Engineer: What is the target?

Analyst: A YlbF family regulator from Bacillota, possibly one domain of it. The site is mostly helical, mixing charged and hydrophobic side chains.

Engineer: The target sequence is MGGDDVAVATRRDVWLLARELAEAIAETPEVQEYRRTEDAVLADPDAVALIREYEAAKRAVKLSRGRPPEEQKALVERFLAIEERFNAHPVIQAYWNARVALDAFMERINAVVTFPITGETAPRAKGGCGSGSCGCGG

The starting minibinder is GEEEYRRRLEVFRATLYLAVWYRRRRFKRRVRRIKEENPDPEEAAELIEEEEERFLEEVERAFRELKEEFGIKDEDFEPKRLRLFAFPV

Predicted complex (target, then binder):
């Protein structure tokens, strides 16, 4: 029978299951820790500003390819100084660790959801670049 | 009622973060592809900036559509949270 004994409910079952998955994801430790640490960052104006400085300095280094070596060196030195402050900020580090964990969790969820279509499972050793530096040079 | 609205808000927040995660993941893949296809760093940088602008627009659109679909009031979700999560790092 098309859709078996749940044919009428199959469209609703898929949609219902999708909503239940979203609700379950919201209750996971990964999402809850992310929300907790996000709230802490947003309550700390110095943390927000430092995150923006870190992003801008990192982008400036990436975009400096092709410029004179002394300019690249100056941008790298500036980034390393900002990175030291970023790495020492406990509110930011908690947030960043939570975001990395959430991203890894979501990659596993995505692999499960797409497996019936692609036939591929989640990459195993991706955790070697689990921070936002997974591109490592790229 | 209020109880149902609170539940909808929780589902909205989770759904929004998933939608943003998908768009950020796609954006990172597009950036990787741009770098592979454009060995000139200045040209790649321009394309990456354009792609970042498109990514942020996609995020804003997803936010507006989900907020409307879930009937979420403006005061119950701050857009700055969206921006923090969307940072493409």
């Amino acid at each position: 029978m098309g859709g078996d004994d749940v044919a009428v409910a199959t469209r609703r079952d898929v949609w219902l299951l999708a909503r239940e998955l979203a609700e379950a994801i919201a209750e996971t430790p990964e999402v809850q820790e992310y929300r907790r640490t996000e709230d802490a960052v947003l309550a700390d104006p110095d943390a927000v500003a430092l995150i923006r400085e870190y992003e801008a300095a990192k982008r400036a280094v990436k975009l400096s390819r092709g410029r004179p070596p002394e300019e690249q060196k100056a941008l790298v030195e500036r980034f390393l100084a900002i990175e030291e402050r970023f790495n020492a900020h406990p509110v930011i580090q908690a947030y960043w660790n939570a975001r990395v964990a959430l991203d890894a969790f979501m990659e596993r969820i995505n692999a499960v959801v797409t497996f019936p279509i692609t036939g591929e499972t989640a990459p195993r050793a991706k955790g070697g670049c689990g921070s936002g530096s997974c591109g490592c040079g790229g | 009622g209020e109880e149902e609205y609170r539940r909808r808000l929780e589902v909205f927040r989770a759904t929004l973060y998933l939608a943003v995660w998908y768009r950020r993941r796609r954006f990172k893949r597009r950036v990787r592809r741009i770098k592979e296809e454009n060995p000139d760093p200045e040209e790649a940088a321009e394309l990456i900036e354009e792609e970042e602008e498109r990514f942020l627009e996609e995020v804003e659109r997803a936010f507006r559509e989900l907020k409307e679909e879930f009937g979420i009031k403006d005061e119950d979700f701050e857009p700055k949270r969206l921006r923090l999560f969307a940072f493409p790092v």

Analyst: Every structure and binding outcome here is computed, not measured. The best design so far serves as the reference.

Engineer: Binder Trp21 touches target Met106, Glu107 and Asn110, and binder Tyr22 hydrogen-bonds to Asn110. Does Trp21Leu/Tyr22Leu favour complex formation?

Analyst: It does in the prediction, and becomes the reference. Leu21 rests on target Asp103, Met106 and Glu107, Leu22 touches Asn110, and binder Glu10 gains a salt bridge to target Arg35. Smaller side chains may seat the first helix better.

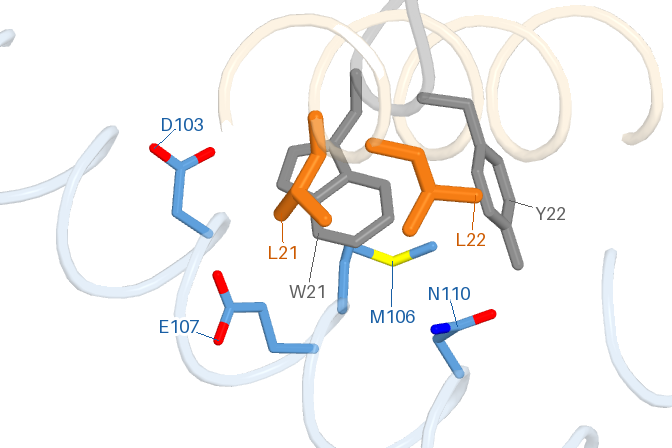
Trp21Leu/Tyr22Leu beside target Asp103, Met106, Glu107 and Asn110, with old side chains gray, new ones orange and target residues blue. Each close-up shows one of several predicted models, with close polar atoms joined by dashes; the discussion ignores those that don't recur across predictions.

Engineer: Binder Arg13 lies against target Arg35, and binder Val89 against target Tyr54 and Trp96. Does Arg13Glu/Val89Met bind more poorly, as my colleague thinks?

Analyst: Yes, far more poorly by prediction. No reliable pose emerges, although removing a like-charge pairing looks attractive. Either replacement could be responsible.

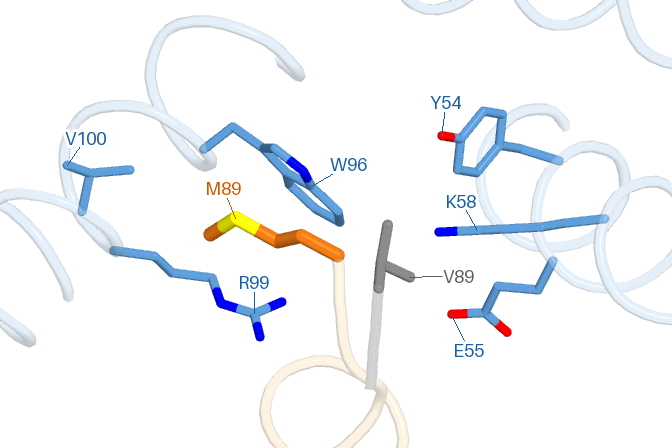
Val89Met near target Tyr54 and Trp96.

Engineer: Binder Glu49 pairs with target Arg59 and touches Leu63. How does Glu49Asp, again with Arg13Glu, affect binding strength?

Analyst: Predicted strength drops sharply, leaving no dependable pose. Arg13Glu is now the common suspect, though the shorter aspartate might also fall short of Arg59.

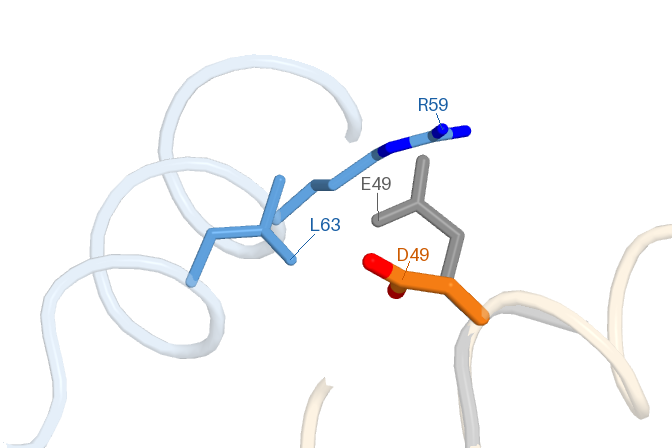
Glu49Asp, overlaid on the reference pose, near target Arg59 and Leu63.

Engineer: Binder Leu84 nestles against target Val41, Leu42 and Tyr95, and binder Phe85 against Tyr34, Arg99 and Leu102. What does Leu84Ile/Phe85Glu do to affinity?

Analyst: Expected affinity falls steeply, and placement becomes uncertain. Isoleucine's branching may fit badly, or glutamate may be costly among largely nonpolar neighbours.

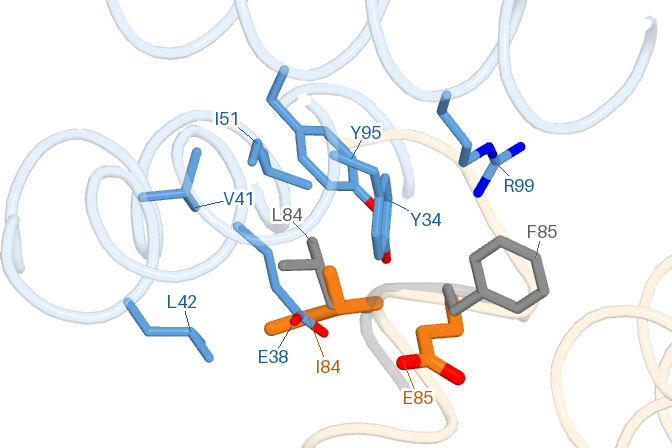
Leu84Ile/Phe85Glu, overlaid on the reference pose, near target Tyr34, Val41, Leu42 and Tyr95.

Engineer: Binder Arg32 makes no lasting target contact, while Val89 touches target Tyr54 and Trp96. Would Arg32Leu/Val89Ala improve our hit?

Analyst: No, it is a large predicted setback. Leu32 stays off the target, Ala89 keeps only Trp96, and binder Glu49 leaves target Leu63. Lost packing may contribute, but hardly explains so large a drop.

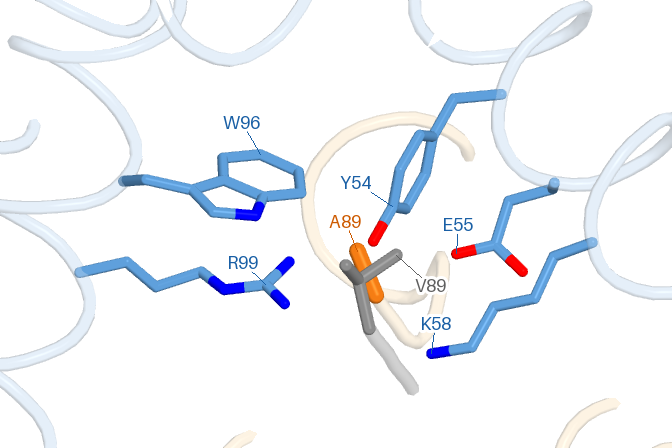
Val89Ala near target Tyr54 and Trp96.

Engineer: Binder Glu36 has no regular partner on the target; Leu84 sits against target Val41, Leu42 and Tyr95. Is binding preserved, improved or reduced with Glu36Lys/Leu84Tyr?

Analyst: Greatly reduced in the model, with no convincing pose. Tyrosine may be too bulky for that hydrophobic patch.

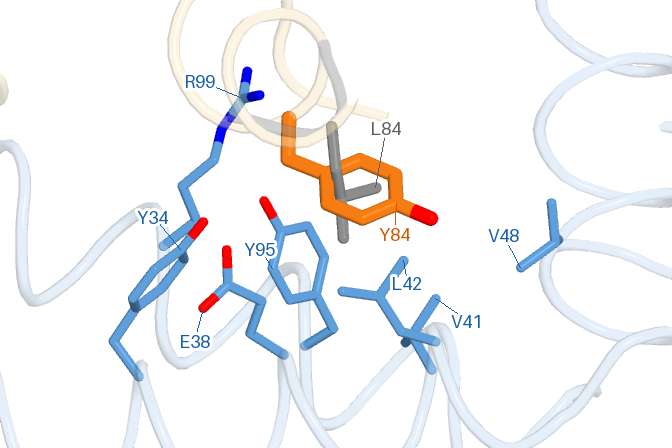
Leu84Tyr, overlaid on the reference pose, near target Val41, Leu42 and Tyr95.

Engineer: Binder Leu18 touches target Asn110, and binder Leu21 touches Asp103, Met106 and Glu107. Is the complex favoured or disfavoured by Leu18Phe/Leu21His?

Analyst: Neither, by prediction, so the reference stays. Phe18 also reaches target Met106 and Ile109, and His21 hydrogen-bonds to Asp103 and Glu107. The cost of stripping water from those polar groups may offset the gain.

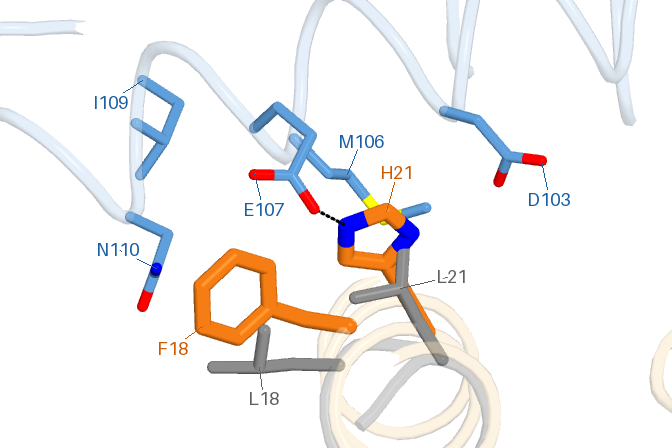
Leu18Phe/Leu21His near target Asp103, Met106, Glu107 and Ile109.

Engineer: Binder Glu10 pairs with target Arg35 and touches Ala26; binder Pro41 rests on target Arg65. My colleague expects weaker binding from Glu10Arg/Pro41Ser. Do you agree?

Analyst: Yes, predicted binding is weaker. Arg10 pairs with target Glu27 instead, Ser41 only grazes Arg65, and binder Leu18 leaves target Asn110. Lost packing or proline rigidity could matter.

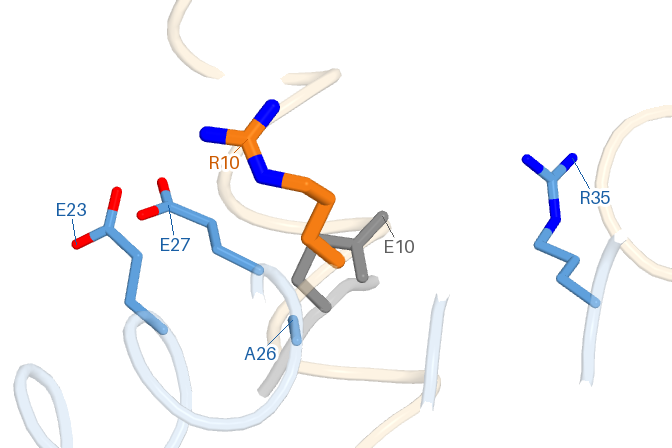
Glu10Arg near target Ala26, Glu27 and Arg35.

Engineer: Binder Arg83 sits near target Arg52. Binder Phe87 touches target Glu55 and hydrogen-bonds through its backbone to Arg99. What is the impact of Arg83Thr/Phe87Tyr?

Analyst: Computed binding strength decreases greatly, without a trustworthy pose. Position 87 may lack room for an added hydroxyl, or threonine may weaken the helix.

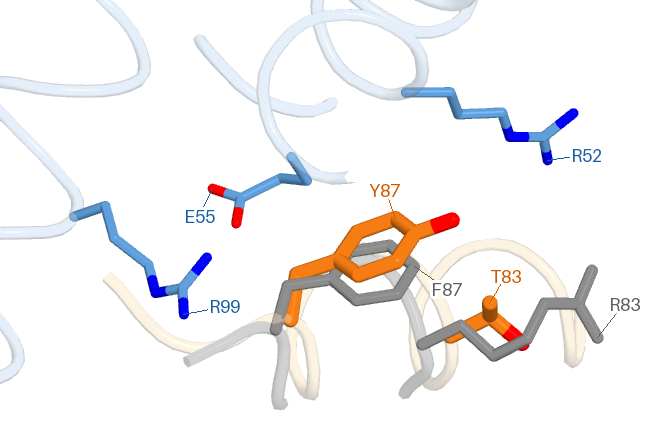
Arg83Thr/Phe87Tyr near target Arg52, Glu55 and Arg99.

Engineer: Binder Arg7 touches target Glu23 near Arg19, while Glu36 has no stable target contact. How do you assess Arg7Lys/Glu36Lys?

Analyst: It has no discernible effect on predicted affinity and is not kept. Lys7 leans on Arg19, retaining the positive charge, and Lys36 stays clear. That tolerance points to Leu84Tyr as the earlier problem.

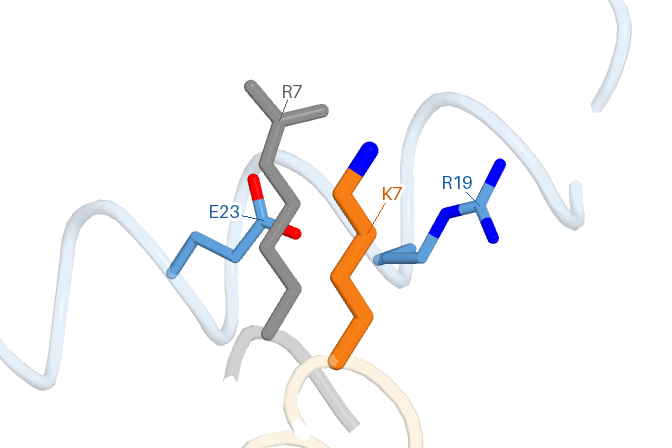
Arg7Lys near target Arg19 and Glu23.

Engineer: Binder Glu49 pairs with target Arg59. Binder Arg81 pairs with target Glu38 and Asp39 and touches Leu42. Would switching to Glu49Trp/Arg81Ile help?

Analyst: No, the model shows a major setback and no credible pose. Neither hydrophobic side chain can form those salt bridges, a plausible cause.

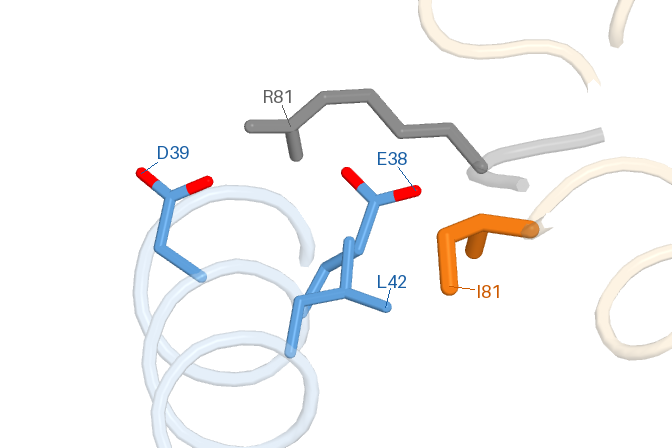
Arg81Ile, overlaid on the reference pose, near target Glu38, Asp39 and Leu42.

Engineer: Binder Arg29 has no persistent target contact; Leu84 meets target Val41, Leu42 and Tyr95. Does Arg29Tyr/Leu84Lys preserve binding?

Analyst: Predicted binding is much reduced, and the pose is unresolved. Lysine probably suits this nonpolar patch poorly. Isoleucine, tyrosine and lysine all fare badly here, though always alongside another replacement.

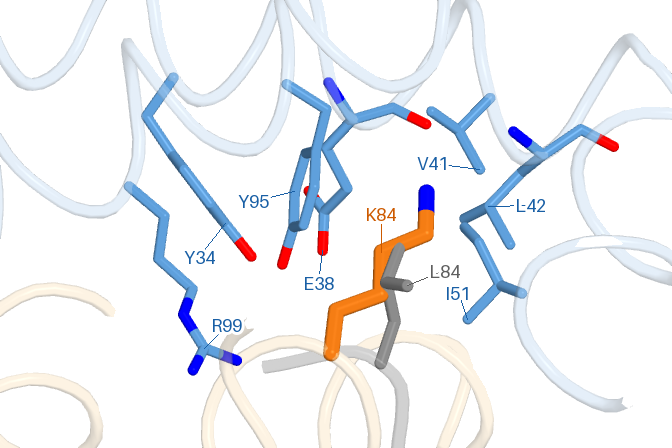
Leu84Lys, overlaid on the reference pose, near target Val41, Leu42 and Tyr95.

Engineer: Binder Phe85 contacts target Tyr34, Arg99 and Leu102, and Phe87 contacts target Glu55. Both backbones hydrogen-bond to Arg99. Does Phe85Met/Phe87Ala favour the complex?

Analyst: Strongly, by prediction, and it becomes the reference. Both backbone bonds remain, and Ala87 touches target Trp96. Binder Tyr17 gains packing on target Met106 and hydrogen bonds to Asp103 and the Arg99 backbone. Removing the rings may let the binder settle closer, though neither replacement earns sole credit.

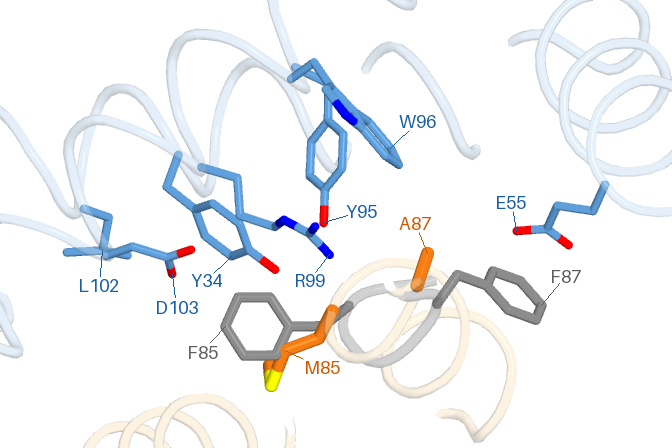
Phe85Met/Phe87Ala near target Tyr34, Trp96, Arg99 and Leu102.

Engineer: Binder Leu21 touches target Asp103, Met106 and Glu107; binder Arg83 now pairs with target Glu55, near Arg52. Is my colleague right that Leu21Trp/Arg83Glu binds more poorly?

Analyst: Yes, predicted binding is far poorer. Trp21 also reaches target Asn110 and Glu83 pairs with Arg52, but the binder shifts, pulling its Val11 off target Arg19 and Ala22. Tryptophan's bulk or the reversed charge may displace it.

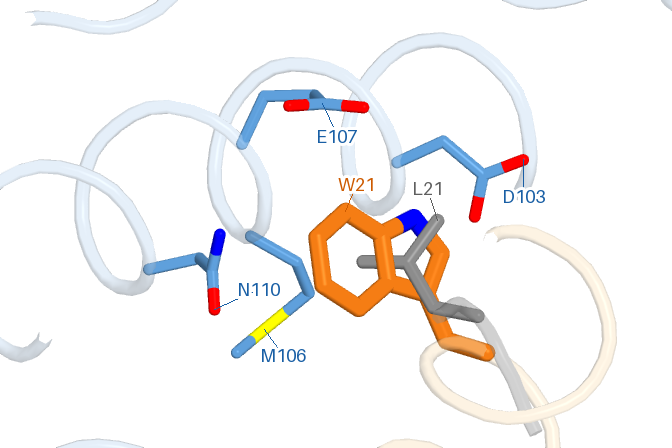
Leu21Trp near target Asp103, Met106, Glu107 and Asn110.

Engineer: Binder Arg24 pairs with target Asp103 and lies along Arg99; binder Ala87 touches target Trp96. How does Arg24Gln/Ala87Gly change binding strength?

Analyst: It decreases in the model. Gln24 loses the salt bridge and only brushes Arg99. Gly87 keeps its backbone bond, but both it and binder Val89 lose Trp96. Glycine may loosen the tail.

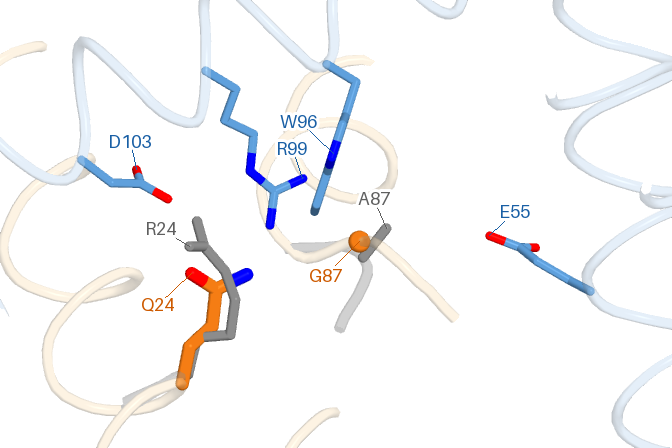
Arg24Gln/Ala87Gly near target Trp96, Arg99 and Asp103.

Engineer: Binder Glu10 pairs with target Arg35, and binder Arg25 touches target Glu107. What is the effect of Glu10Arg/Arg25Lys on affinity?

Analyst: Predicted affinity is about the same, so the reference stays. Arg10 only skims target Glu23 and Ala26, while Lys25 forms a salt bridge with Glu107. Either that compensates, or Glu10's bridge matters little.

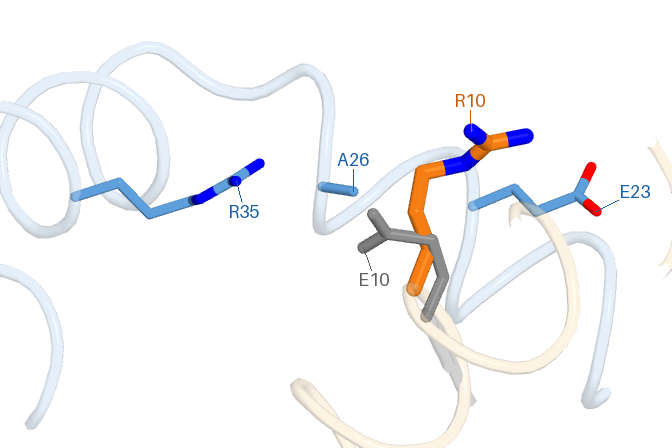
Glu10Arg near target Glu23, Ala26 and Arg35.

Engineer: Which design is best overall?

Analyst: The one carrying Trp21Leu/Tyr22Leu/Phe85Met/Phe87Ala, with a confidently modelled interface and far better predicted binding than the start. Its sequence is GEEEYRRRLEVFRATLYLAVLLRRRRFKRRVRRIKEENPDPEEAAELIEEEEERFLEEVERAFRELKEEFGIKDEDFEPKRLRLMAAPV

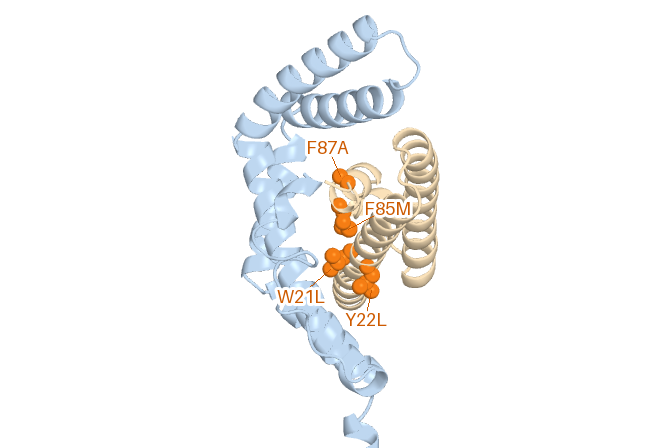
The final complex, target pale blue and binder pale orange, with side chains that differ from the start as orange spheres.

Engineer: What does this target want from a binder?

Analyst: These are inferences from paired replacements. The predictions favour binder Leu84 against target Val41, Leu42 and Tyr95, with backbone hydrogen bonds from positions 84, 85 and 87 to target Arg99. They prefer flexible methionine at 85 with small alanine at 87, and retain Val89 against target Trp96.

Along the binder's first helix, they favour leucines at 21 and 22, with Tyr17 reaching target Asp103 and Met106. Positive charges suit the target's acids: binder Arg24 at Asp103, Arg81 at Glu38 and Asp39, and Arg83 at Glu55.

They argue against replacing binder Leu84, glutamate at 13 or 85, tryptophan at 21, glycine or tyrosine at 87, and trading salt bridges for hydrophobic side chains. Extra contacts alone do not guarantee better predicted binding.